Reading a nanobody interface on a DUF424 domain protein, one mutant at a time

The target is a DUF424 domain-containing protein from Archaea, and the binder is a nanobody, a single antibody domain that grips mainly with three loops, CDR1, CDR2 and CDR3. Every structure and every binding effect described here is computed, not measured in a laboratory.

Target sequence: MLVRIHEVEQQGFKEIVVALCDTELIGKTLSDDFFVNPRFYQGEHLRNKRALDVIRGASMVNAIGNKSVSFLIKHGFVKENETVRIDGVMHAQIFVVEERRT

Starting nanobody sequence: QVQLQESGGGLVQAGDSLRLSCTTSGSSFDAFSMGWFRQAPGEEREFGASINVDGVKNYADSVKGRFTISRDNAKNTVYLQMNSLKAEDTAVYYCAASLLWNLISPGDVDYWGQGTQVTVSS

Residues are numbered sequentially along each chain as shown. In the starting model, all three loops touch the target. In CDR1, the binder's Asp30, Ala31 and Phe32 rest on the target's Arg39, His6 and Val8. In CDR2, Val53 lies against the target's Phe40, while Asp54 contacts Phe34 and Tyr41, hydrogen-bonds to Tyr41 and pairs backbone to backbone with Phe35. In CDR3, Leu99, Leu100 and Trp101 cover a largely nonpolar patch that includes the target's Val8, Met60 and Phe95, and Asp110 and Tyr111 hydrogen-bond to Gln10 and the backbone of Glu9.

Each mutant below is built on the parent sequence, meaning the best-predicted design so far. A mutant predicted to bind better becomes the new parent sequence.

1. Q: What happens with three swaps together: valine 56 to isoleucine in CDR2, and leucine 99 to arginine and aspartate 110 to serine in CDR3? A: Computed binding goes down sharply, and the parent sequence stays. In the parent, Leu99 sits against the target's Val8, Glu15 and Met60, Asp110 hydrogen-bonds to Gln10, and Val56 only grazes Asp33 and Phe34. The mutant has no reliable modelled placement, so its new contacts cannot be read. Arginine's charge probably suits the nonpolar side chains around position 99 poorly, but the three swaps are not separated.

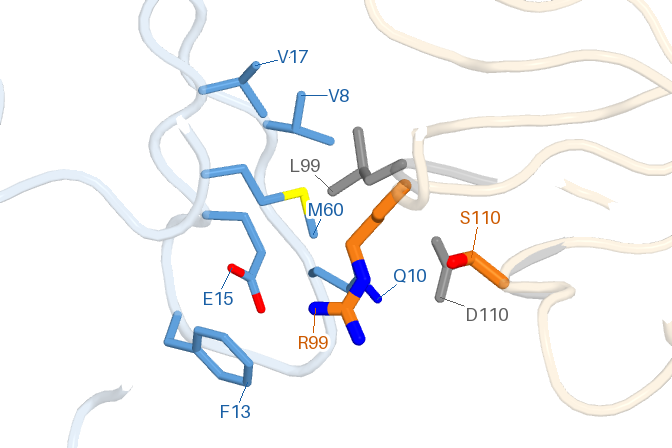
Leucine 99 to arginine and aspartate 110 to serine, laid onto the earlier pose, with old side chains in gray, new ones in orange and the target's Val8, Gln10, Glu15 and Met60 among the residues in blue. Throughout, dashed lines are the polar contacts of just the one model drawn; the description keeps to bonds found in a majority of the models.

2. Q: CDR2 now takes two neighboring swaps, aspartate 54 to asparagine and glycine 55 to lysine. How does the mutant fare? A: It is predicted to bind better and becomes the parent sequence. Asn54 keeps the backbone pairing with the target's Phe35 and the hydrogen bond to Tyr41, and its side chain adds a bond to Phe35's backbone, though packing against Tyr41 is lost. Lys55 rests on Phe35, where Gly55 merely brushed Asp33. A neutral amide may suit position 54 better than a charged acid, but lysine could share the credit.

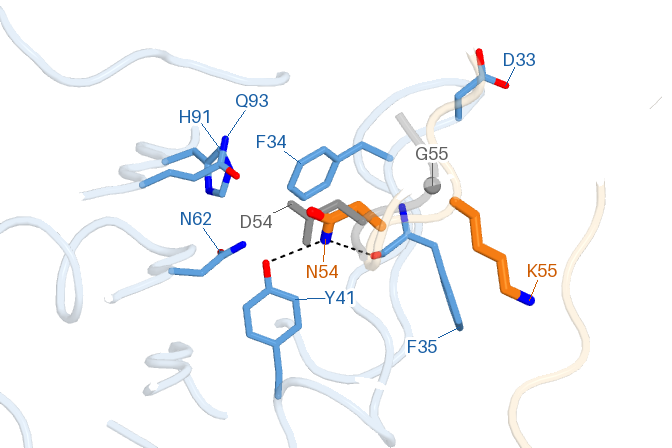
Aspartate 54 to asparagine and glycine 55 to lysine, near the target's Asp33, Phe34, Phe35 and Tyr41.

3. Q: What do aspartate 30 to serine in CDR1, and leucine 99 to asparagine and leucine 100 to tryptophan in CDR3, do together? A: They are predicted to be very harmful, so the parent sequence is unchanged. Asp30 had formed a salt bridge with the target's Arg39, Leu99 had covered Val8, Glu15, Val17 and Met60, and Leu100 had touched Phe95. The model finds no trustworthy pose for the mutant. Serine has no charge to pair with Arg39, which is one likely cost among three swaps.

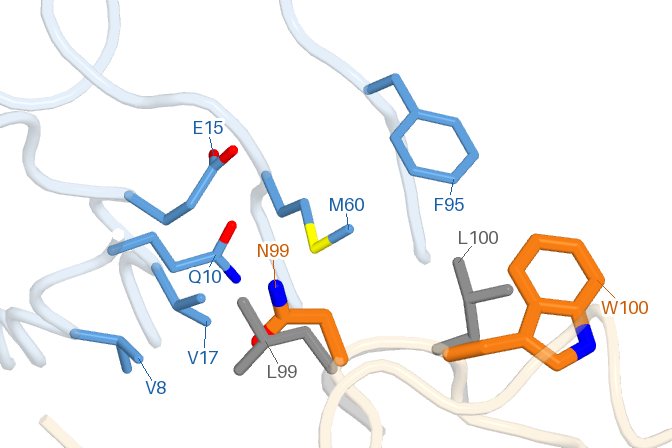
Leucine 99 to asparagine and leucine 100 to tryptophan, laid onto the earlier pose, near the target's Val8, Val17, Met60 and Phe95.

4. Q: Suppose aspartate 30 becomes isoleucine in CDR1 and valine 53 becomes leucine in CDR2. Better or worse? A: Much worse, by prediction, and the parent sequence holds. Asp30 pairs with the target's Arg39, and Val53 sits on Phe40; neither contact can be confirmed in the mutant, whose placement is uncertain. Isoleucine cannot make a salt bridge, which probably hurts. Whether the larger side chain at 53 adds to the damage is unresolved.

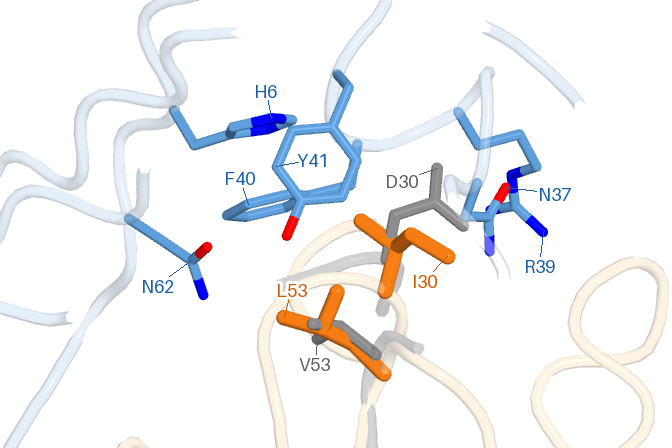
Valine 53 to leucine and aspartate 30 to isoleucine, near the target's His6, Arg39, Phe40 and Tyr41.

5. Q: One swap lands in each loop: alanine 31 to valine in CDR1, lysine 55 back to glycine in CDR2, and tryptophan 101 to serine in CDR3. What is the result? A: Computed binding goes up, and this mutant is the new parent sequence. Ala31 touched only the target's His6, whereas Val31 reaches His6, Val17 and Phe40. Trp101 had packed on Gln93; Ser101 hydrogen-bonds to it through both backbone and side chain. Gly55 gives up lysine's contact with Phe35. Valine's extra nonpolar surface is a plausible gain, though no single swap can claim the result.

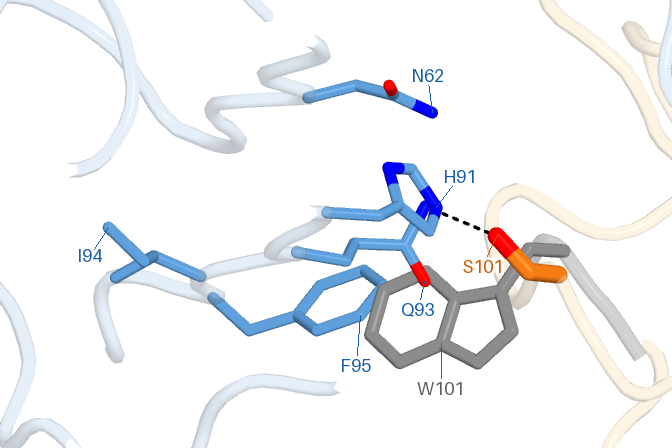
Tryptophan 101 to serine, near the target's Asn62, Gln93, Ile94 and Phe95.

6. Q: How does the new parent sequence take valine 31 to leucine in CDR1, asparagine 54 to tyrosine in CDR2, and aspartate 110 to proline in CDR3? A: Badly: the mutant is predicted to bind far worse and is not carried forward. Val31 had its three target neighbors, His6, Val17 and Phe40, and Asn54 its hydrogen bonds to Phe35 and Tyr41. Asp110 had no steady contact to lose. With no dependable pose, the cause stays open, but tyrosine lacks asparagine's compact amide, a likely handicap at 54.

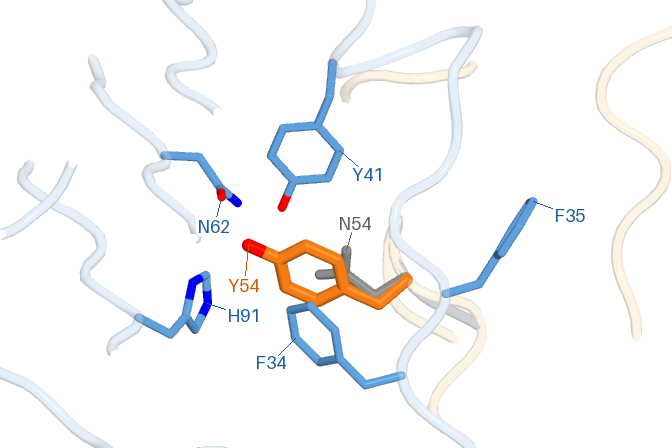
Asparagine 54 to tyrosine, laid onto the earlier pose, near the target's Phe34, Phe35 and Tyr41.

7. Q: Next come asparagine 54 to phenylalanine in CDR2 and leucine 100 to valine in CDR3. What does the prediction say? A: The pair is predicted to be strongly harmful, leaving the parent sequence in place. Asn54 sits on the target's Phe34 and bonds to Phe35 and Tyr41, while Leu100 lies against Phe95. Neither set of contacts is confidently recovered. Phenylalanine's side chain cannot hydrogen-bond, so aromatic bulk probably does not make up for the lost amide.

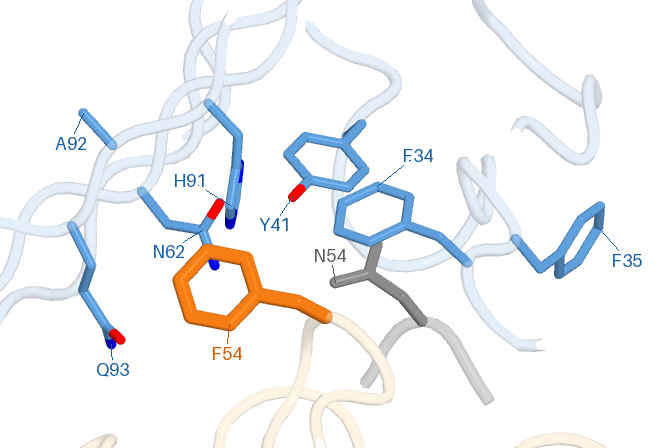
Asparagine 54 to phenylalanine, near the target's Phe34, Phe35, Tyr41 and Asn62.

8. Q: What if valine 56 in CDR2 becomes histidine, and leucines 99 and 100 in CDR3 both become threonine? A: Computed binding goes down, plainly but not drastically, and the parent sequence remains. This time the pose is readable. His56 loses Val56's contacts with the target's Asp33 and Phe34. Thr99 keeps Val17 and gains a hydrogen bond to Glu15, but loses Phe95 and the backbone bond to Gln93. Thr100 also leaves Phe95, barely reaching Gln93. Threonine is smaller and more polar than leucine, which likely weakens the nonpolar contact here.

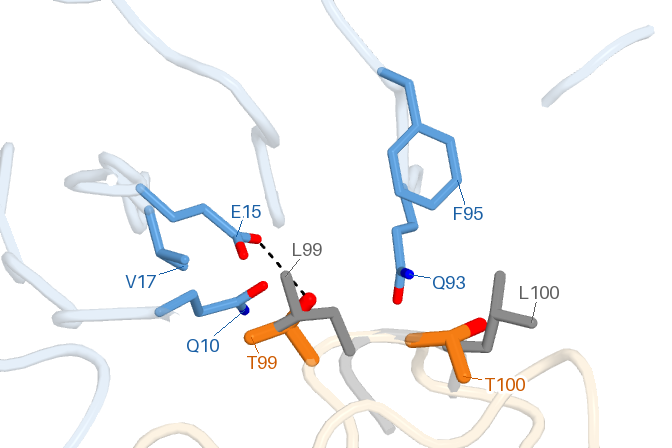
Leucines 99 and 100 to threonine, near the target's Glu15, Val17, Gln93 and Phe95.

9. Q: Asparagine 54 returns to aspartate and valine 56 becomes isoleucine, both in CDR2, while serine 101 becomes phenylalanine in CDR3. Does the mutant gain or lose? A: It loses, with predicted binding plainly worse, so the parent sequence stands. Asp54 keeps the pairing with the target's Phe35 and adds a bond to Asn62, but its side chain no longer bonds to Phe35's backbone. Ile56 keeps Phe34 and drops Asp33. Phe101 packs on Asn62 and Gln93 in place of serine's hydrogen bonds. Phenylalanine's nonpolar ring is probably a poor match for those polar neighbors.

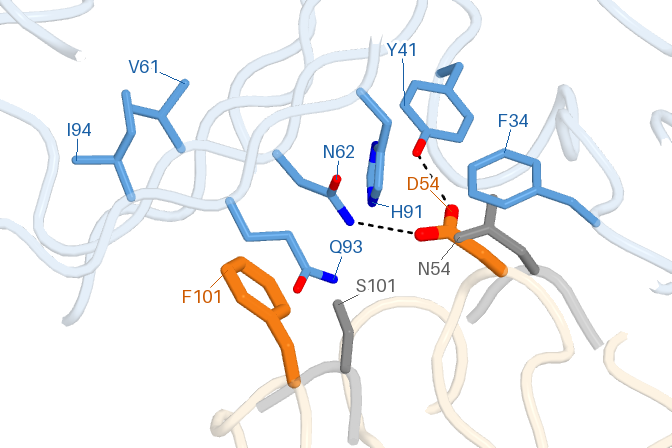
Asparagine 54 to aspartate and serine 101 to phenylalanine, near the target's Phe34, Tyr41, Asn62 and Gln93.

10. Q: Three CDR3 swaps arrive at once: leucine 100 to isoleucine, serine 101 to asparagine, and tyrosine 111 to proline. What changes? A: Very little: the mutant is predicted to be harmless, about level with the parent sequence, which is kept. Ile100 still covers the target's Phe95, and Asn101 keeps the backbone bond to Gln93. Pro111 loses Tyr111's contact with Gln10, but the neighboring Asp110 picks up a backbone bond to that same residue. Leucine and isoleucine are similar in size and polarity, which probably explains the first swap's mildness.

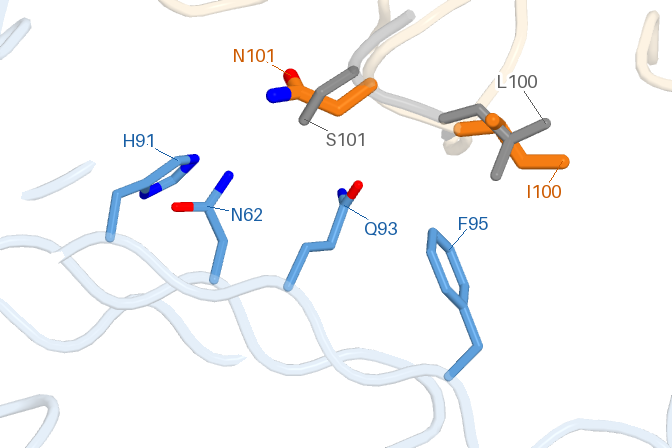
Serine 101 to asparagine and leucine 100 to isoleucine, near the target's Asn62, Gln93 and Phe95.

11. Q: Can tryptophan serve at two places, replacing aspartate 30 in CDR1 and leucine 99 in CDR3? A: Not according to the model: computed binding falls steeply, and the parent sequence is retained. Asp30 holds its salt bridge to the target's Arg39, and Leu99 touches Val17 and Phe95 while its backbone bonds to Gln93. The mutant's placement is too uncertain to show what replaces them. Losing the negative charge opposite Arg39 is a likely part of the problem; the effect of tryptophan 99 is not isolated.

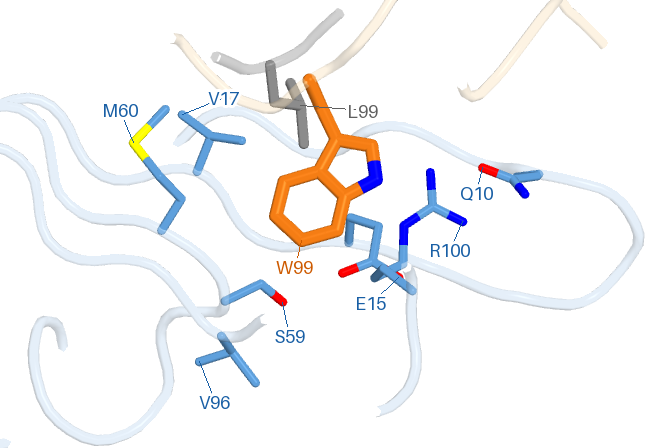
Leucine 99 to tryptophan, near the target's Glu15, Val17, Met60 and Val96.

12. Q: What follows from valine 31 to lysine in CDR1 with asparagine 54 to valine in CDR2? A: A large predicted loss, and no change of parent sequence. Val31 nestles by the target's His6, Val17 and Phe40, and Asn54 supplies side-chain hydrogen bonds to Phe35's backbone and Tyr41. No firm pose survives the swaps. Valine's side chain cannot form hydrogen bonds, so that part of the grip is presumably gone, while lysine's charge may add its own cost.

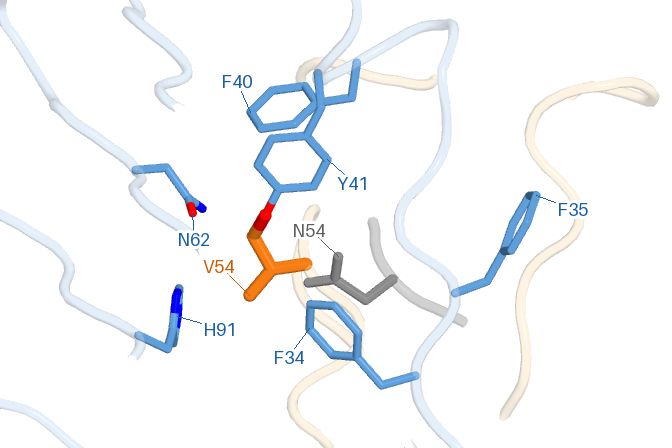
Asparagine 54 to valine, near the target's Phe34, Phe35, Phe40 and Tyr41.

13. Q: Phenylalanine 32 in CDR1 becomes leucine, asparagine 54 in CDR2 becomes aspartate, and serine 101 in CDR3 becomes phenylalanine. Where does that leave binding? A: Far worse, by prediction, with the parent sequence unmoved. Leu32 loses Phe32's contact with the target's Val8. Asp54 behaves as it did in mutant 9, and Phe101 touches Val61, Asn62, Gln93 and Phe95. Mutant 9 shared these swaps at 54 and 101 and fell less, so losing the aromatic ring at 32 is a suspect, though mutant 9 also carried isoleucine 56.

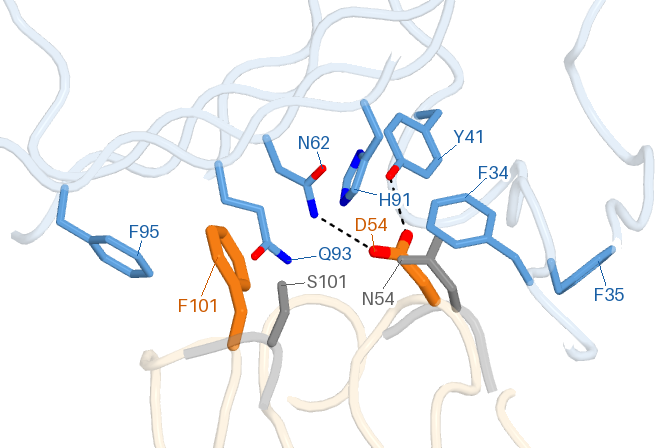
Asparagine 54 to aspartate and serine 101 to phenylalanine, near the target's Phe34, Tyr41, Asn62, Gln93 and Phe95.

14. Q: Two CDR1 swaps are next, serine 28 to arginine and aspartate 30 to asparagine. How do they score in the model's eyes? A: They are predicted to be severely harmful, and the parent sequence carries on. Ser28 rests on the target's Val8, and Asp30 bridges to Arg39; the mutant yields no confident placement. Asparagine is close to aspartate in size but carries no charge, suggesting that the charge itself matters at 30. Arginine 28 may contribute too.

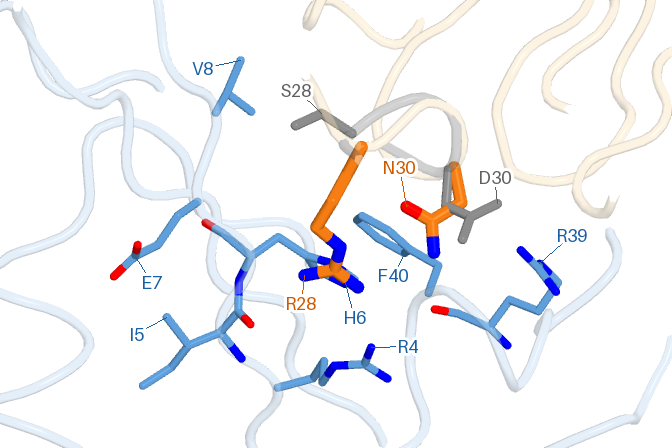
Serine 28 to arginine and aspartate 30 to asparagine, laid onto the earlier pose, near the target's His6, Val8, Arg39 and Phe40.

15. Q: What comes of asparagine 54 to isoleucine in CDR2, with aspartate 110 to glutamine and tyrosine 111 to histidine in CDR3? A: Computed binding drops heavily, so the parent sequence stays. Asn54 is the best-connected of the three, bonded to the target's Phe35 and Tyr41. Tyr111 bonds to Gln10, and Asp110 has no steady contact. The model cannot place the mutant reliably. Isoleucine's lack of any hydrogen-bonding side chain is the likeliest weakness.

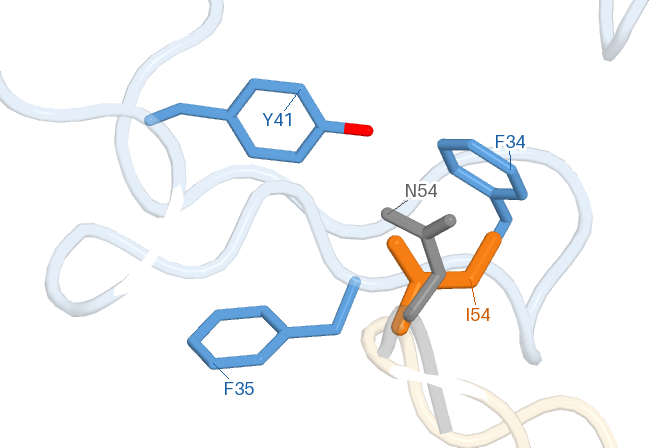
Asparagine 54 to isoleucine, laid onto the earlier pose, near the target's Phe34, Phe35 and Tyr41.

16. Q: Now aspartate 30 becomes serine in CDR1, valine 53 becomes alanine in CDR2, and aspartate 110 becomes asparagine in CDR3. Helpful, harmless or harmful? A: Harmful, and by a wide predicted margin; the parent sequence is kept. Asp30 has its salt bridge to the target's Arg39, Val53 its contact with Phe40, and Asp110 nothing steady. The mutant's pose is unresolved. Serine removes the charge, and alanine offers less nonpolar surface to Phe40, so either could plausibly cost binding.

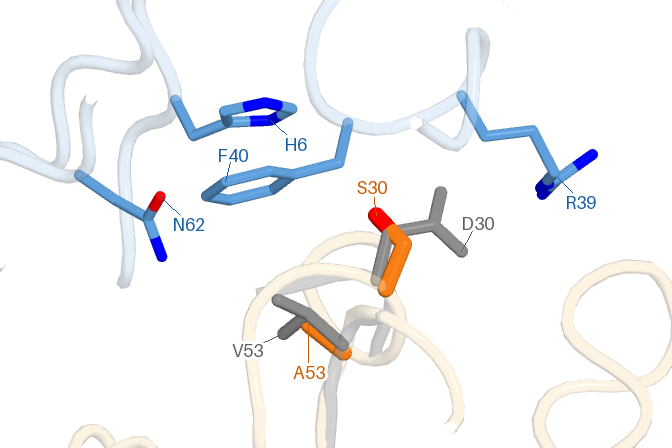
Valine 53 to alanine and aspartate 30 to serine, laid onto the earlier pose, near the target's His6, Arg39, Phe40 and Asn62.

17. Q: What do asparagine 54 to proline in CDR2, and leucine 100 to glutamine and serine 101 to lysine in CDR3, add up to? A: A mutant predicted to bind far worse than the parent sequence, which remains. Asn54 bonds to the target's Phe35 and Tyr41, Leu100 covers Phe95, and Ser101 bonds to Gln93. None of this is confidently retained. Proline has no backbone N–H to give and no polar side chain, a probable handicap at 54, but the CDR3 swaps may matter as well.

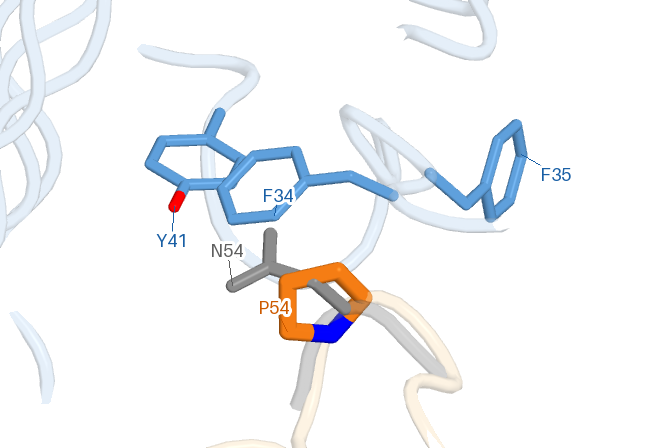
Asparagine 54 to proline, laid onto the earlier pose, near the target's Phe34, Phe35 and Tyr41.

The best design is therefore the parent sequence set by mutant 5. It differs from the start by alanine 31 to valine, aspartate 54 to asparagine and tryptophan 101 to serine, and is predicted to bind far better than the start.

Final nanobody sequence: QVQLQESGGGLVQAGDSLRLSCTTSGSSFDVFSMGWFRQAPGEEREFGASINVNGVKNYADSVKGRFTISRDNAKNTVYLQMNSLKAEDTAVYYCAASLLSNLISPGDVDYWGQGTQVTVSS

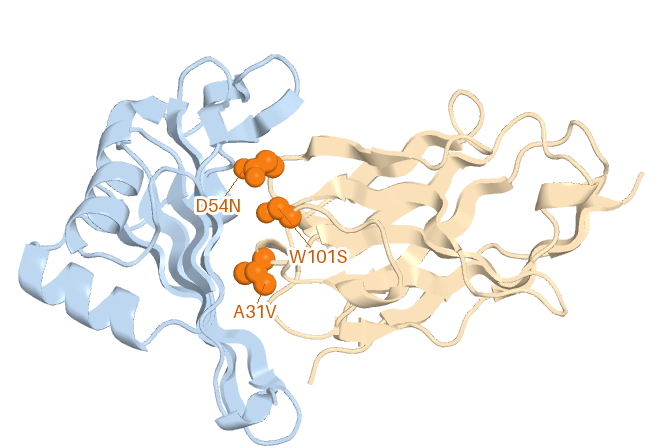
The whole final complex, with the target in pale blue, the binder in pale orange and the side chains that differ from the start as orange spheres.

What does this target want from a binder? The predictions favor a negative charge at position 30, facing the target's Arg39: serine, isoleucine, tryptophan and asparagine all appear there only in mutants that fall far. They favor a neutral amide at 54, beside Phe34, Phe35 and Tyr41. Aspartate, aromatic residues, valine, isoleucine and proline all accompany losses, though never alone.

Around these two, nonpolar side chains carry much of the contact. Valine 31 fits near His6, Val17 and Phe40, and valine 53 meets Phe40; their replacements fail only alongside swaps at 54 or 30, so the preference is tentative. Phenylalanine 32 on Val8 looks worth keeping. Leucine suits 99, where arginine, asparagine, threonine and tryptophan all occur in weaker mutants. At 100, facing Phe95, leucine or isoleucine looks suitable, while threonine gives up the contact.

At 101, a small polar residue fits beside Gln93: serine is in the best design and asparagine appears in a harmless mutant, whereas phenylalanine and lysine appear only in losing ones. Tyrosine 111 may be dispensable, since proline there is tolerated in one combination. Positions 55, 56 and 110 remain unsettled. The model's advice, then, is to avoid removing the charge at 30, replacing the amide at 54, or putting polar or charged groups at 99.